# Substitutions in a nanobody against a mycobacterial DUF2695 protein

The target is a DUF2695 domain-containing protein from Mycobacterium.

Target sequence: MATSSDKERRKQLRDAYKQAEREAGPKLTRIDYEQLEDLLDYLEEQFDEEPCDHSARHAQRWAESRHIAWAGLAPELQEFGGYCDCEIVMNVVPEEVFG

Starting nanobody, numbered sequentially along the chain: QWQLVESGGGLVQAGGSLRLSCTASGFPFSDYLMAWYRQTAGNEREWVAFITSRGTTFYAKSVKGRFTISRDNAKNTVYLQMNSLKPEDTAVYYCATRGRLPGQPYRRLYWGQGTPVTVSS

In silico complex, binder last:
């Protein structure tokens, strides 16, 4: 049986590995956690009215309405796999991005 | 207490079909986007399909035309009809919802325990 010390060591190794992956991977610097949640809520609302057309037009509209420079934000979302509005909703997961 | 319970997975030959089901409880199901993700061994989970609260559907490129997501709000159930299955579709399939569930402080991805699907040649 694994001891309490062994379980703690395995957890520490997993946590360190996940942190190293985040530090080596893409970063989202142009918006914070709360703003990303707002973006995702906005996108979900748009899908029923104007479906995703494989572009990020709704995300761009959101950014412009919040005075966030789309040119800076778009490449960061794309590094997380968010090339269109659908992919942003499904691939840009706040708890994985921030922490 | 929210819950998502997947069922319908199994072993099927290439070219075959399976229908996955996911029954939800503990939240107002009809108000939430529902999704299916899948994960192969050693890989990150990838999204497969999602359906909005109003019934609009979206698919990953790798499954479009072969898989169909649907929902039955009266039964609190979301389905994934998988046709023309390929060995590459072998994965554990997870039902998920995205949003702020009742009693939860954060908007998150919430998912069940998964149902394994194996597609043999």
């Amino acid at each position: 049986m694994a001891t309490s010390s062994d379980k703690e060591r395995r957890k520490q190794l997993r946590d360190a590995y996940k942190q190293a992956e985040r530090e080596a991977g893409p970063k989202l610097t142009r918006i914070d956690y709360e703003q990303l949640e707002d973006l995702l809520d906005y996108l979900e609302e748009q899908f029923d009215e104007e479906p995703c057309d494989h572009s990020a037009r709704h995300a761009q509209r959101w950014a412009e309405s919040r005075h966030i420079a789309w040119a800076g934000l778009a490449p960061e979302l794309q590094e997380f796999g968010g090339y269109c509005d659908c992919e942003i909703v499904m691939n840009v997961v706040p708890e994985e991005v921030f922490g | 207490q929210w819950q998502l319970v997947e069922s319908g997975g199994g072993l099927v030959q290439a070219g075959g079909s399976l229908r996955l089901s996911c029954t939800a409880s503990g939240f107002p199901f009809s108000d939430y986007l529902m999704a299916w993700y899948r994960q192969t061994a050693g890989n990150e989970r990838e999204w497969v399909a999602f359906i909005t609260s109003r019934g609009t559907t979206f698919y990953a490129k790798s499954v479009k035309g072969r898989f169909t997501i649907s929902r039955d709000n009266a039964k609190n159930t979301v389905y994934l009809q998988m046709n023309s299955l390929k060995p590459e579709d072998t994965a554990v399939y997870y039902c998920a919802t995205r949003g702020r569930l009742p009693g939860q402080p954060y908007r998150r991805l919430y998912w069940g325990q998964g149902t394994p699907v194996t597609v043999s040649s």

All structures and outcomes here come from computation, not from experiment.

## Phe50→Tyr

The binder's Phe50, in CDR2, rests against target Phe47, Cys86 and Met90. What does Phe50→Tyr do to affinity?

It lowers predicted affinity, so the starting design remains the template, the best design so far. The variant cannot be placed reliably, but its added hydroxyl may suit this nonpolar patch poorly.

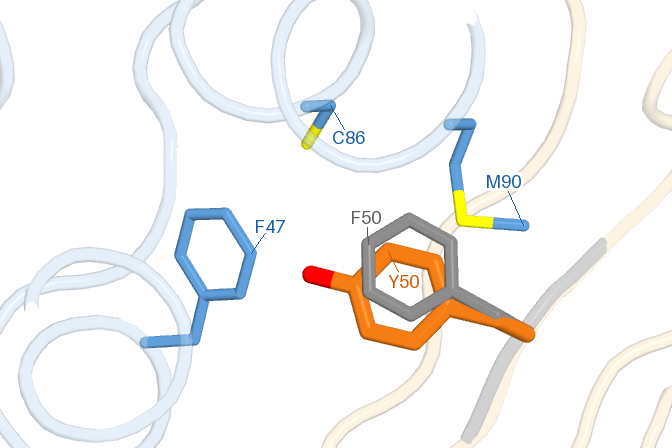
Binder Phe50→Tyr is overlaid on the earlier pose, with the old side chain gray, the new one orange and target Phe47, Cys86 and Met90 blue. Here and below, any dashes link polar atoms that lie close in one sampled model; the discussion ignores those that don't recur across predictions.

## Phe58→Ile

In CDR2, Phe58 lies against target Phe47, Pro51, Cys52 and Cys86. Is Phe58→Ile likely to gain or lose affinity?

Likely neither; predicted affinity holds, and the template stays. Isoleucine keeps only target Phe47 and Cys86, suggesting that the ring's wider reach adds little.

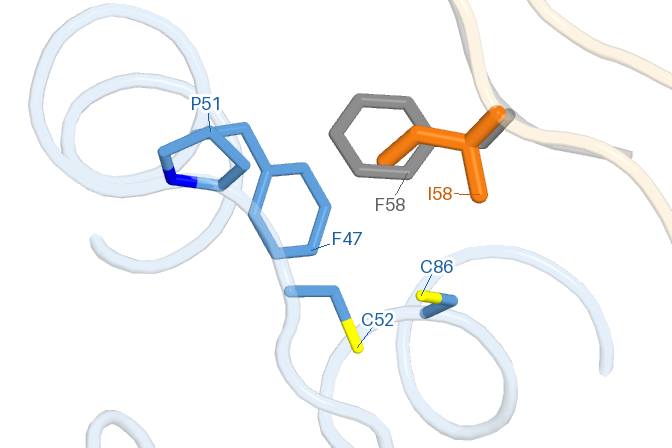
Binder Phe58→Ile is shown with target Phe47, Pro51, Cys52 and Cys86.

## Phe58→Asn

If Phe58→Asn instead removes that ring from the same patch, what happens to binding?

Predicted binding increases, and this becomes the template. Asparagine touches target Pro51 and hydrogen-bonds to the Cys52 backbone, while binder Thr56 gains a bond to the target's Phe47 backbone. A small polar group seems to suit this loop's exposed backbone.

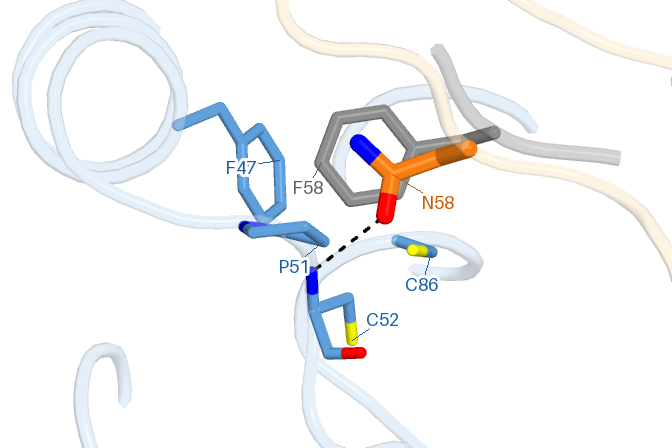
Binder Phe58→Asn is shown with target Phe47, Pro51, Cys52 and Cys86.

## Thr56→Lys + Tyr106→Arg

Thr56 in CDR2 bonds to the target's Phe47 backbone and touches Glu50 and Pro51; Tyr106 in CDR3 grazes target Tyr33. How does Thr56→Lys + Tyr106→Arg change affinity?

It is predicted to raise it greatly, and both substitutions are kept. Lysine lies against target Phe47 and Asp48, while arginine meets Tyr33 and forms a salt bridge with Glu37. Positive charge plausibly suits this acidic surface, though the two contributions cannot be separated.

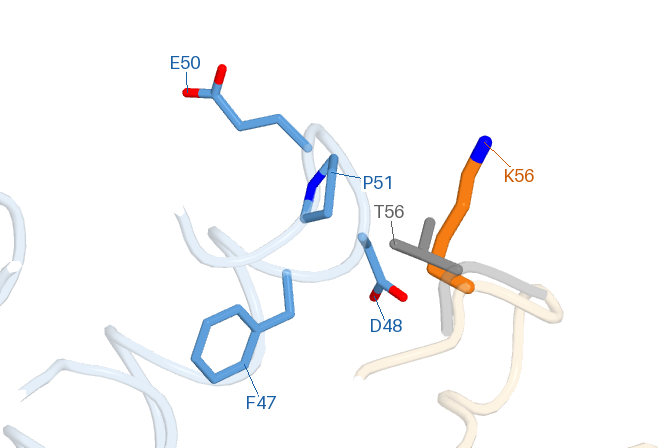
Binder Thr56→Lys is shown with target Phe47, Asp48, Glu50 and Pro51.

## Phe50→Ile + Tyr59→Asn + Arg98→Phe + Arg106→Met

Binder Phe50 covers the nonpolar patch, and Tyr59 grazes target His54. In CDR3, Arg98 pairs with target Glu44 and bonds to the Val89 backbone, while Arg106 pairs with target Glu37. Is the variant with all four substitutions worse at binding than the template?

Yes, it is predicted to be worse and is dropped. The new CDR3 side chains make nonpolar contacts, which may not repay their lost salt bridges. Isoleucine also misses target Cys86.

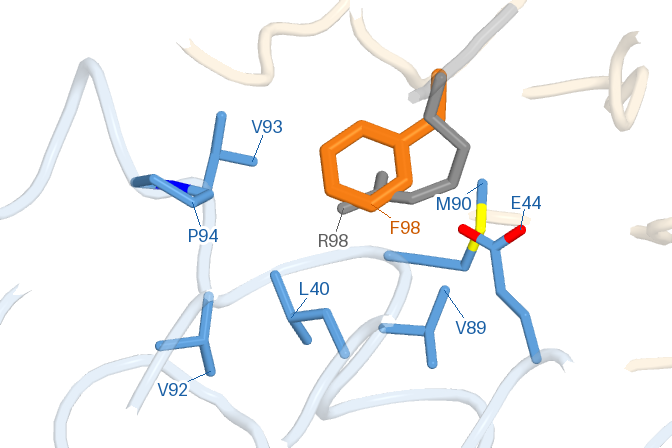
Binder Arg98→Phe is shown with target Leu40, Glu44, Val89, Val93 and Pro94.

## Leu33→Arg + Arg107→Gly + Arg108→Gln + Leu109→Ile

Leu33 in CDR1 touches target Glu44. In CDR3, Arg107 pairs with target Asp41 and Glu44, while Arg108 and Leu109 meet target Glu95 and Val93. What do these substitutions do to affinity?

They lower predicted affinity sharply, and the template stays. No dependable bound arrangement emerges, so contacts cannot explain the loss.

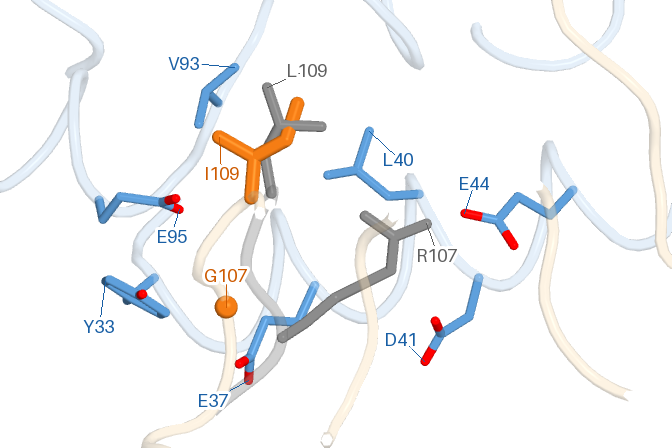
Binder Arg107→Gly + Leu109→Ile is overlaid on the earlier pose near target Glu37, Asp41, Glu44, Val93 and Glu95.

## Arg106→Phe

Binder Arg106 touches target Tyr33 and pairs with Glu37. Is Arg106→Phe likely to gain or lose affinity?

It is expected to lose affinity and is set aside. The ring keeps target Tyr33 but adds no other partner here, probably leaving the lost salt bridge unpaid for, even though binder Arg108 gains one with target Glu95.

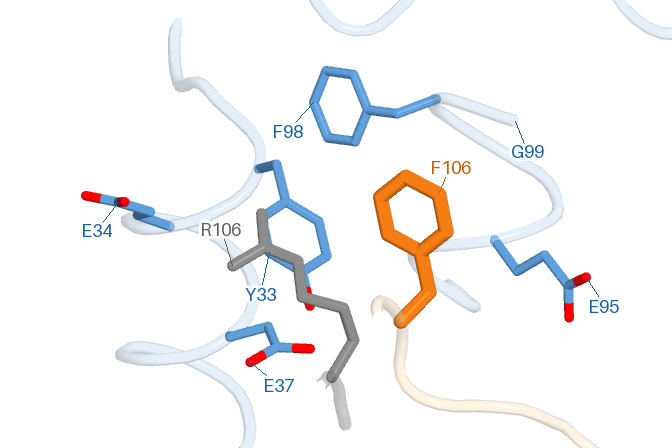
Binder Arg106→Phe is shown with target Tyr33, Glu37, Glu95 and Phe98.

## Asn58→Ile

Binder Asn58 bonds to the target's Cys52 backbone and touches Cys86. What happens to binding with Asn58→Ile?

Computed binding decreases steeply, so asparagine stays. Isoleucine contacts target Phe47 and Cys86, but its side chain cannot hydrogen-bond, which is the likely cost.

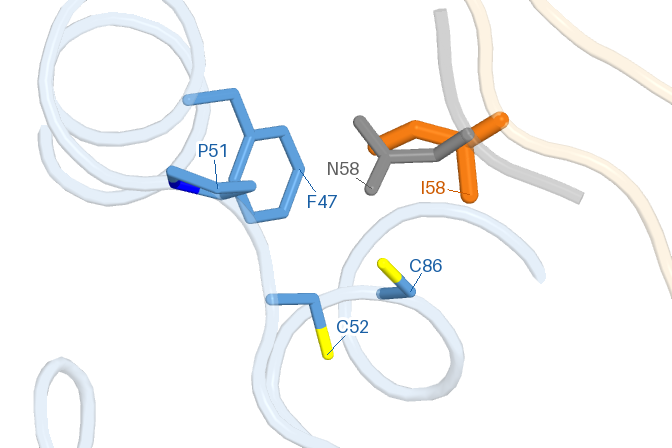
Binder Asn58→Ile is shown with target Phe47, Pro51, Cys52 and Cys86.

## Arg107→Gln

Binder Arg107 contacts target Glu37 and Leu40 and forms salt bridges with Asp41 and Glu44. How does Arg107→Gln change affinity?

It raises predicted affinity and joins the template. Glutamine hydrogen-bonds to target Asp41, while its backbone bonds to Tyr33 as well as Glu37. With other binder arginines already near this helix, a shorter neutral side chain may fit better.

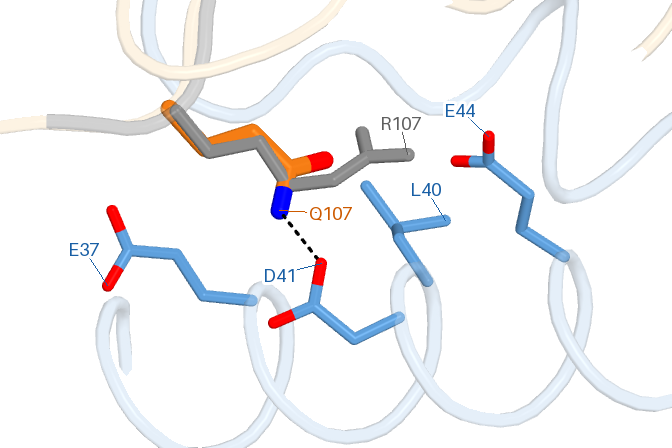
Binder Arg107→Gln is shown with target Glu37, Leu40, Asp41 and Glu44.

## Leu33→Asp + Gln107→Arg

Binder Leu33 touches target Glu44, and Gln107 bonds to target Tyr33, Glu37 and Asp41. Is Leu33→Asp + Gln107→Arg worse at binding than the template?

Yes, far worse in the prediction, and neither is kept. Arginine recovers its salt bridges but undoes the previous gain, while aspartate puts a negative charge beside target Glu44, probably adding repulsion.

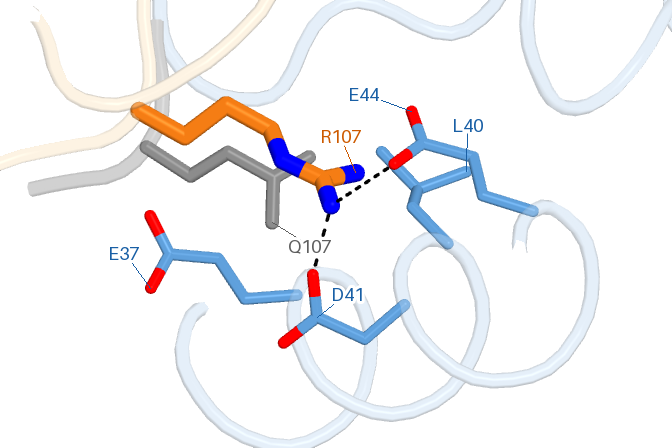
Binder Gln107→Arg is shown with target Glu37, Leu40, Asp41 and Glu44.

## Arg54→Lys

Arg54 in CDR2 leans on target Asp48. What does Arg54→Lys do to affinity?

It lowers modelled affinity greatly, so the template stands. Lysine keeps both the charge and the contact. Binder Leu109 loses its backbone bond to target Glu95, but the contacts offer no clear explanation for so large a drop.

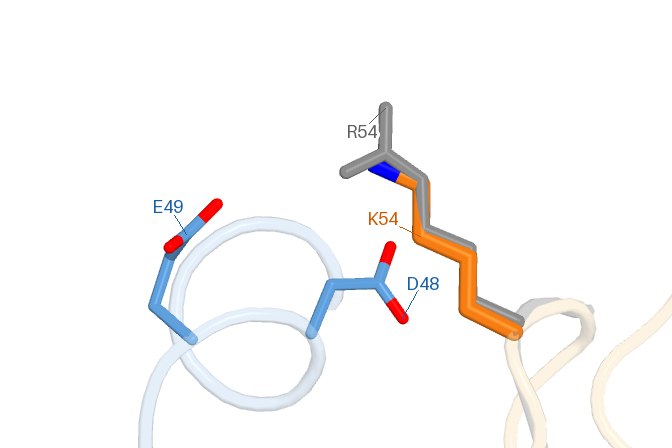
Binder Arg54→Lys is shown with target Asp48 and Glu49.

## Arg98→Leu + Arg100→Ser + Arg108→Lys + Leu109→Glu

In the template's CDR3, Arg98 only brushes the target, Arg100 pairs with target Glu37 and Asp41, and Arg108 and Leu109 meet target Glu95 and Val93. Is this fourfold variant likely to gain or lose affinity?

It is expected to lose a great deal and is discarded. Its position on the target is uncertain, but removing positive charges and adding a negative one plausibly works against an acidic partner.

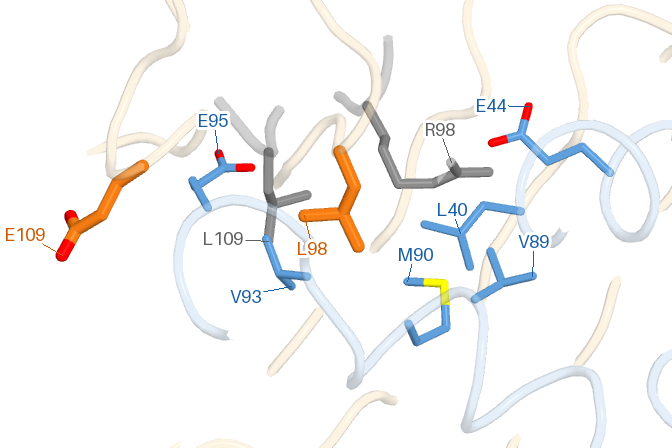
Binder Arg98→Leu + Leu109→Glu is overlaid on the earlier pose near target Leu40, Glu44, Val89, Val93 and Glu95.

## Lys56→Thr + Asn58→Ile + Gln107→Gly + Leu109→Ile

Binder Lys56 touches target Asp48, while binder Asn58, Gln107 and Leu109 bond to target Cys52, Asp41 and Glu95, respectively. What happens to binding when all four change?

Predicted binding decreases sharply, and the template stays. Threonine bonds to target Asp48 and glycine to the Glu95 backbone, but those three earlier bonds disappear. Asn58→Ile, already costly alone, probably contributes.

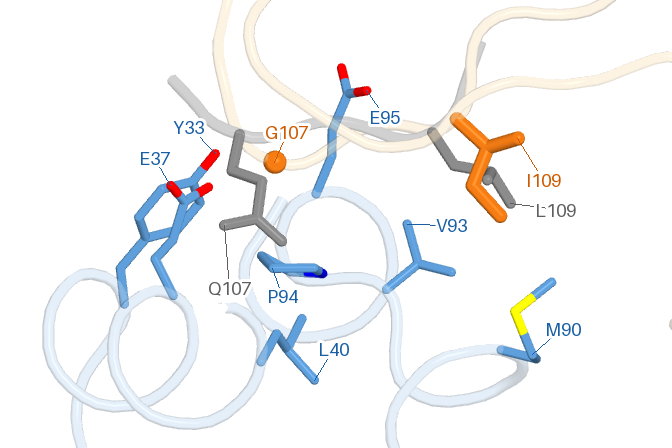
Binder Gln107→Gly + Leu109→Ile is shown with target Tyr33, Glu37, Val93 and Glu95.

## Phe50→Ile + Tyr59→Leu + Arg98→Thr + Gln107→Tyr

Binder Phe50 covers the nonpolar patch and Gln107 bonds to target Asp41, whereas binder Tyr59 and Arg98 make little or no contact. How does this combination change affinity?

It lowers computed affinity and is not kept. Tyrosine lies against target Glu37, Leu40 and Pro94 without the Asp41 bond, and isoleucine misses target Phe47. Binder Arg100 also loses target Asp41. These losses may outweigh the new packing.

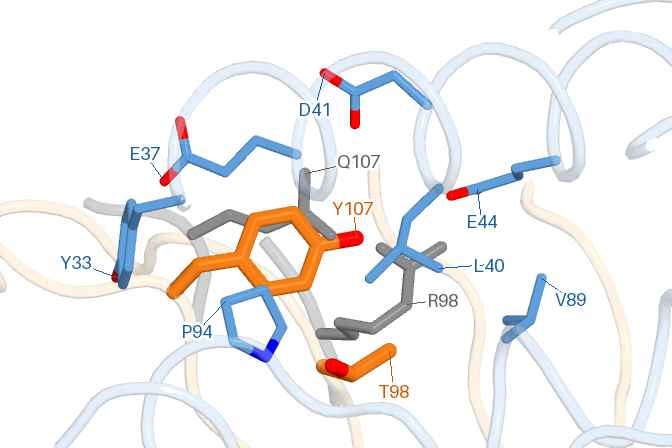
Binder Gln107→Tyr + Arg98→Thr is shown with target Glu37, Leu40, Asp41, Val89 and Pro94.

## Phe50→Met + Gln107→Lys

Binder Phe50 spans target Phe47, Cys86 and Met90, and Gln107 bonds to target Tyr33, Glu37 and Asp41. Is Phe50→Met + Gln107→Lys worse at binding than the template?

Yes, it is predicted to be much worse and is dropped. The binder shifts, with methionine retaining only target Phe47 and lysine only pairing with Asp41. The flexible replacements may anchor it less well.

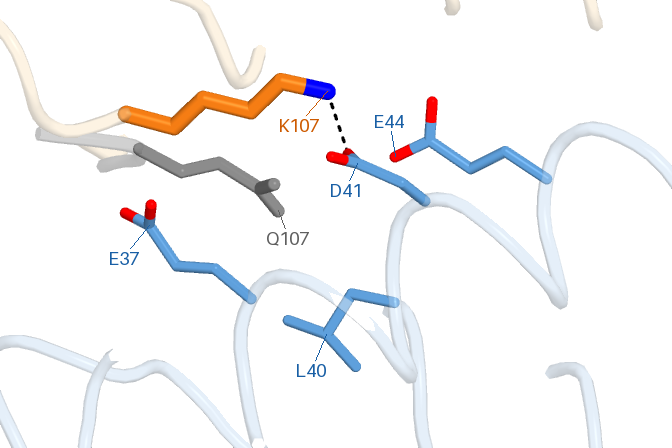
Binder Gln107→Lys is shown with target Glu37, Leu40, Asp41 and Glu44.

## Asn58→Phe

Binder Asn58 still bonds to the target's Cys52 backbone. What does Asn58→Phe, restoring the starting residue, do to affinity?

It lowers predicted affinity greatly, so asparagine remains. The ring regains its original contacts and the binder shifts, again suggesting that the hydrogen bond matters more than bulk.

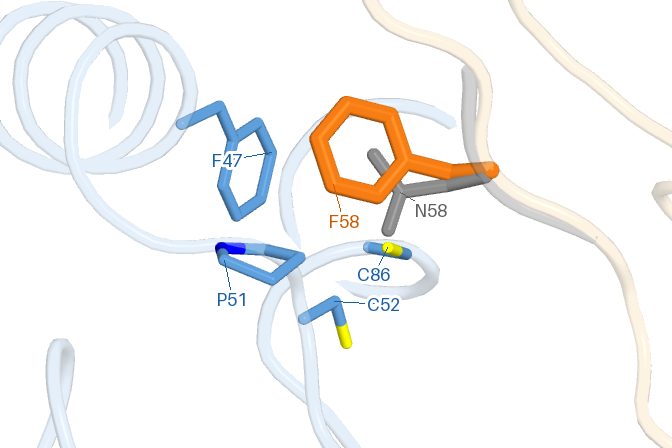
Binder Asn58→Phe is shown with target Phe47, Pro51, Cys52 and Cys86, with the old binder overlaid on the new pose.

## Ser53→Lys + Arg54→Lys + Lys56→Thr + Arg106→Phe

In CDR2, Ser53 grazes target Asp48, which binder Arg54 and Lys56 both touch. Binder Arg106 rests on target Tyr33, now without a salt bridge. Is this variant likely to gain or lose affinity?

It is expected to gain, and becomes the template. Both new lysines touch target Asp48, and threonine bonds to the Phe47 and Asp48 backbones. Phenylalanine reaches target Tyr33, Pro94, Glu95, Phe98 and Gly99. Arg54→Lys and Arg106→Phe each lost ground alone, so context apparently matters. The ring's broader contact may help, but no single substitution can be credited.

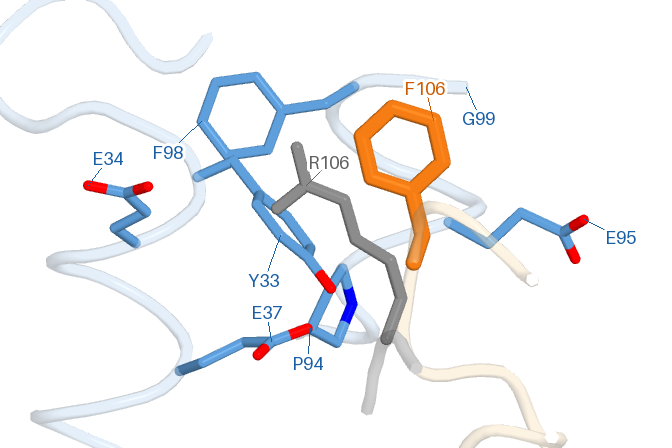
Binder Arg106→Phe is shown with target Tyr33, Pro94, Glu95, Phe98 and Gly99.

## Arg98→Ser + Arg100→Ser + Pro105→Gln + Leu109→Ile

Binder Arg98 and Arg100 pair with target Glu44 and Glu37. Also in CDR3, Pro105 skims target Tyr33 and Leu109 touches target Val93. What happens to binding with these substitutions?

Modelled binding decreases steeply, and the template stands. The binder shifts, and its Ser100 bonds to target Glu96 instead. Losing both salt bridges is a plausible cause, though not an isolated one.

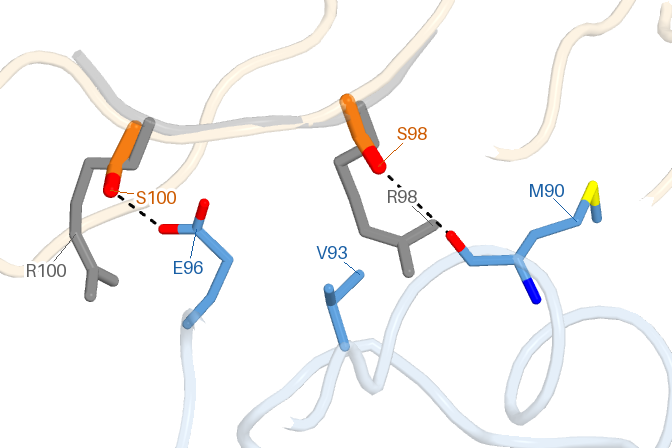
Binder Arg98→Ser + Arg100→Ser is shown with target Met90, Val93 and Glu96, with the old binder overlaid on the new pose.

## Phe106→Tyr

Binder Phe106 sits against target Tyr33, Pro94, Glu95, Phe98 and Gly99. How does Phe106→Tyr change affinity?

It leaves predicted affinity about the same, and phenylalanine stays. Tyrosine keeps the same partners, suggesting that the ring does the work and the hydroxyl is tolerated.

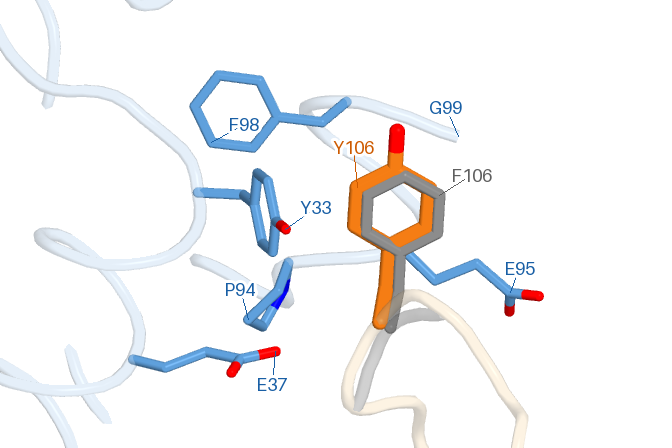
Binder Phe106→Tyr is shown with target Tyr33, Pro94, Glu95, Phe98 and Gly99.

## What does this target want from a binder?

The best design carries Ser53→Lys + Arg54→Lys + Phe58→Asn + Tyr106→Phe + Arg107→Gln and is predicted to bind far better than the start.

Final sequence: QWQLVESGGGLVQAGGSLRLSCTASGFPFSDYLMAWYRQTAGNEREWVAFITKKGTTNYAKSVKGRFTISRDNAKNTVYLQMNSLKPEDTAVYYCATRGRLPGQPFQRLYWGQGTPVTVSS

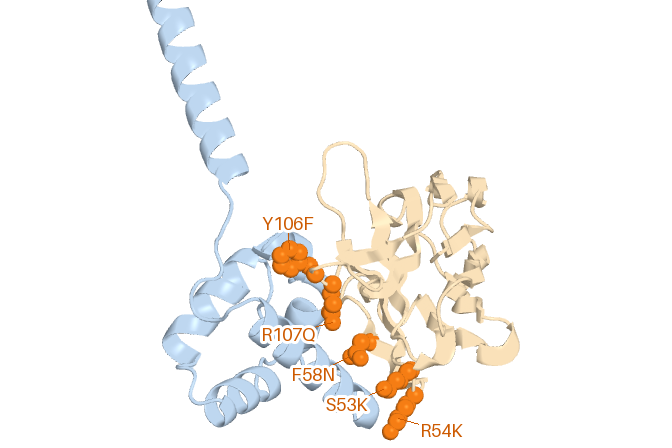
The final complex shows the target in pale blue, the binder in pale orange and the changed side chains as orange spheres.

The predictions favor a nonpolar center, with binder Phe50 against target Phe47, Cys86 and Met90, supported by framework Tyr37 and Trp47. Beside it they favor small hydrogen-bonding residues facing the target's backbone, most clearly binder Asn58. In CDR3, glutamine does better than arginine at 107, and either phenylalanine or tyrosine serves at 106 once the ring reaches the target's C-terminal residues. Binder Arg98, Arg100 and Arg108 complement target Glu44, Glu37 and Glu95, although these arginines are only ever replaced in combinations.

The predictions disfavor tyrosine at binder position 50, isoleucine or phenylalanine in place of Asn58, and combinations that strip CDR3 of positive charge or put an acid beside target Glu44. They also favor retesting a substitution when its neighbors change, since one that costs predicted affinity alone can belong to a better combination.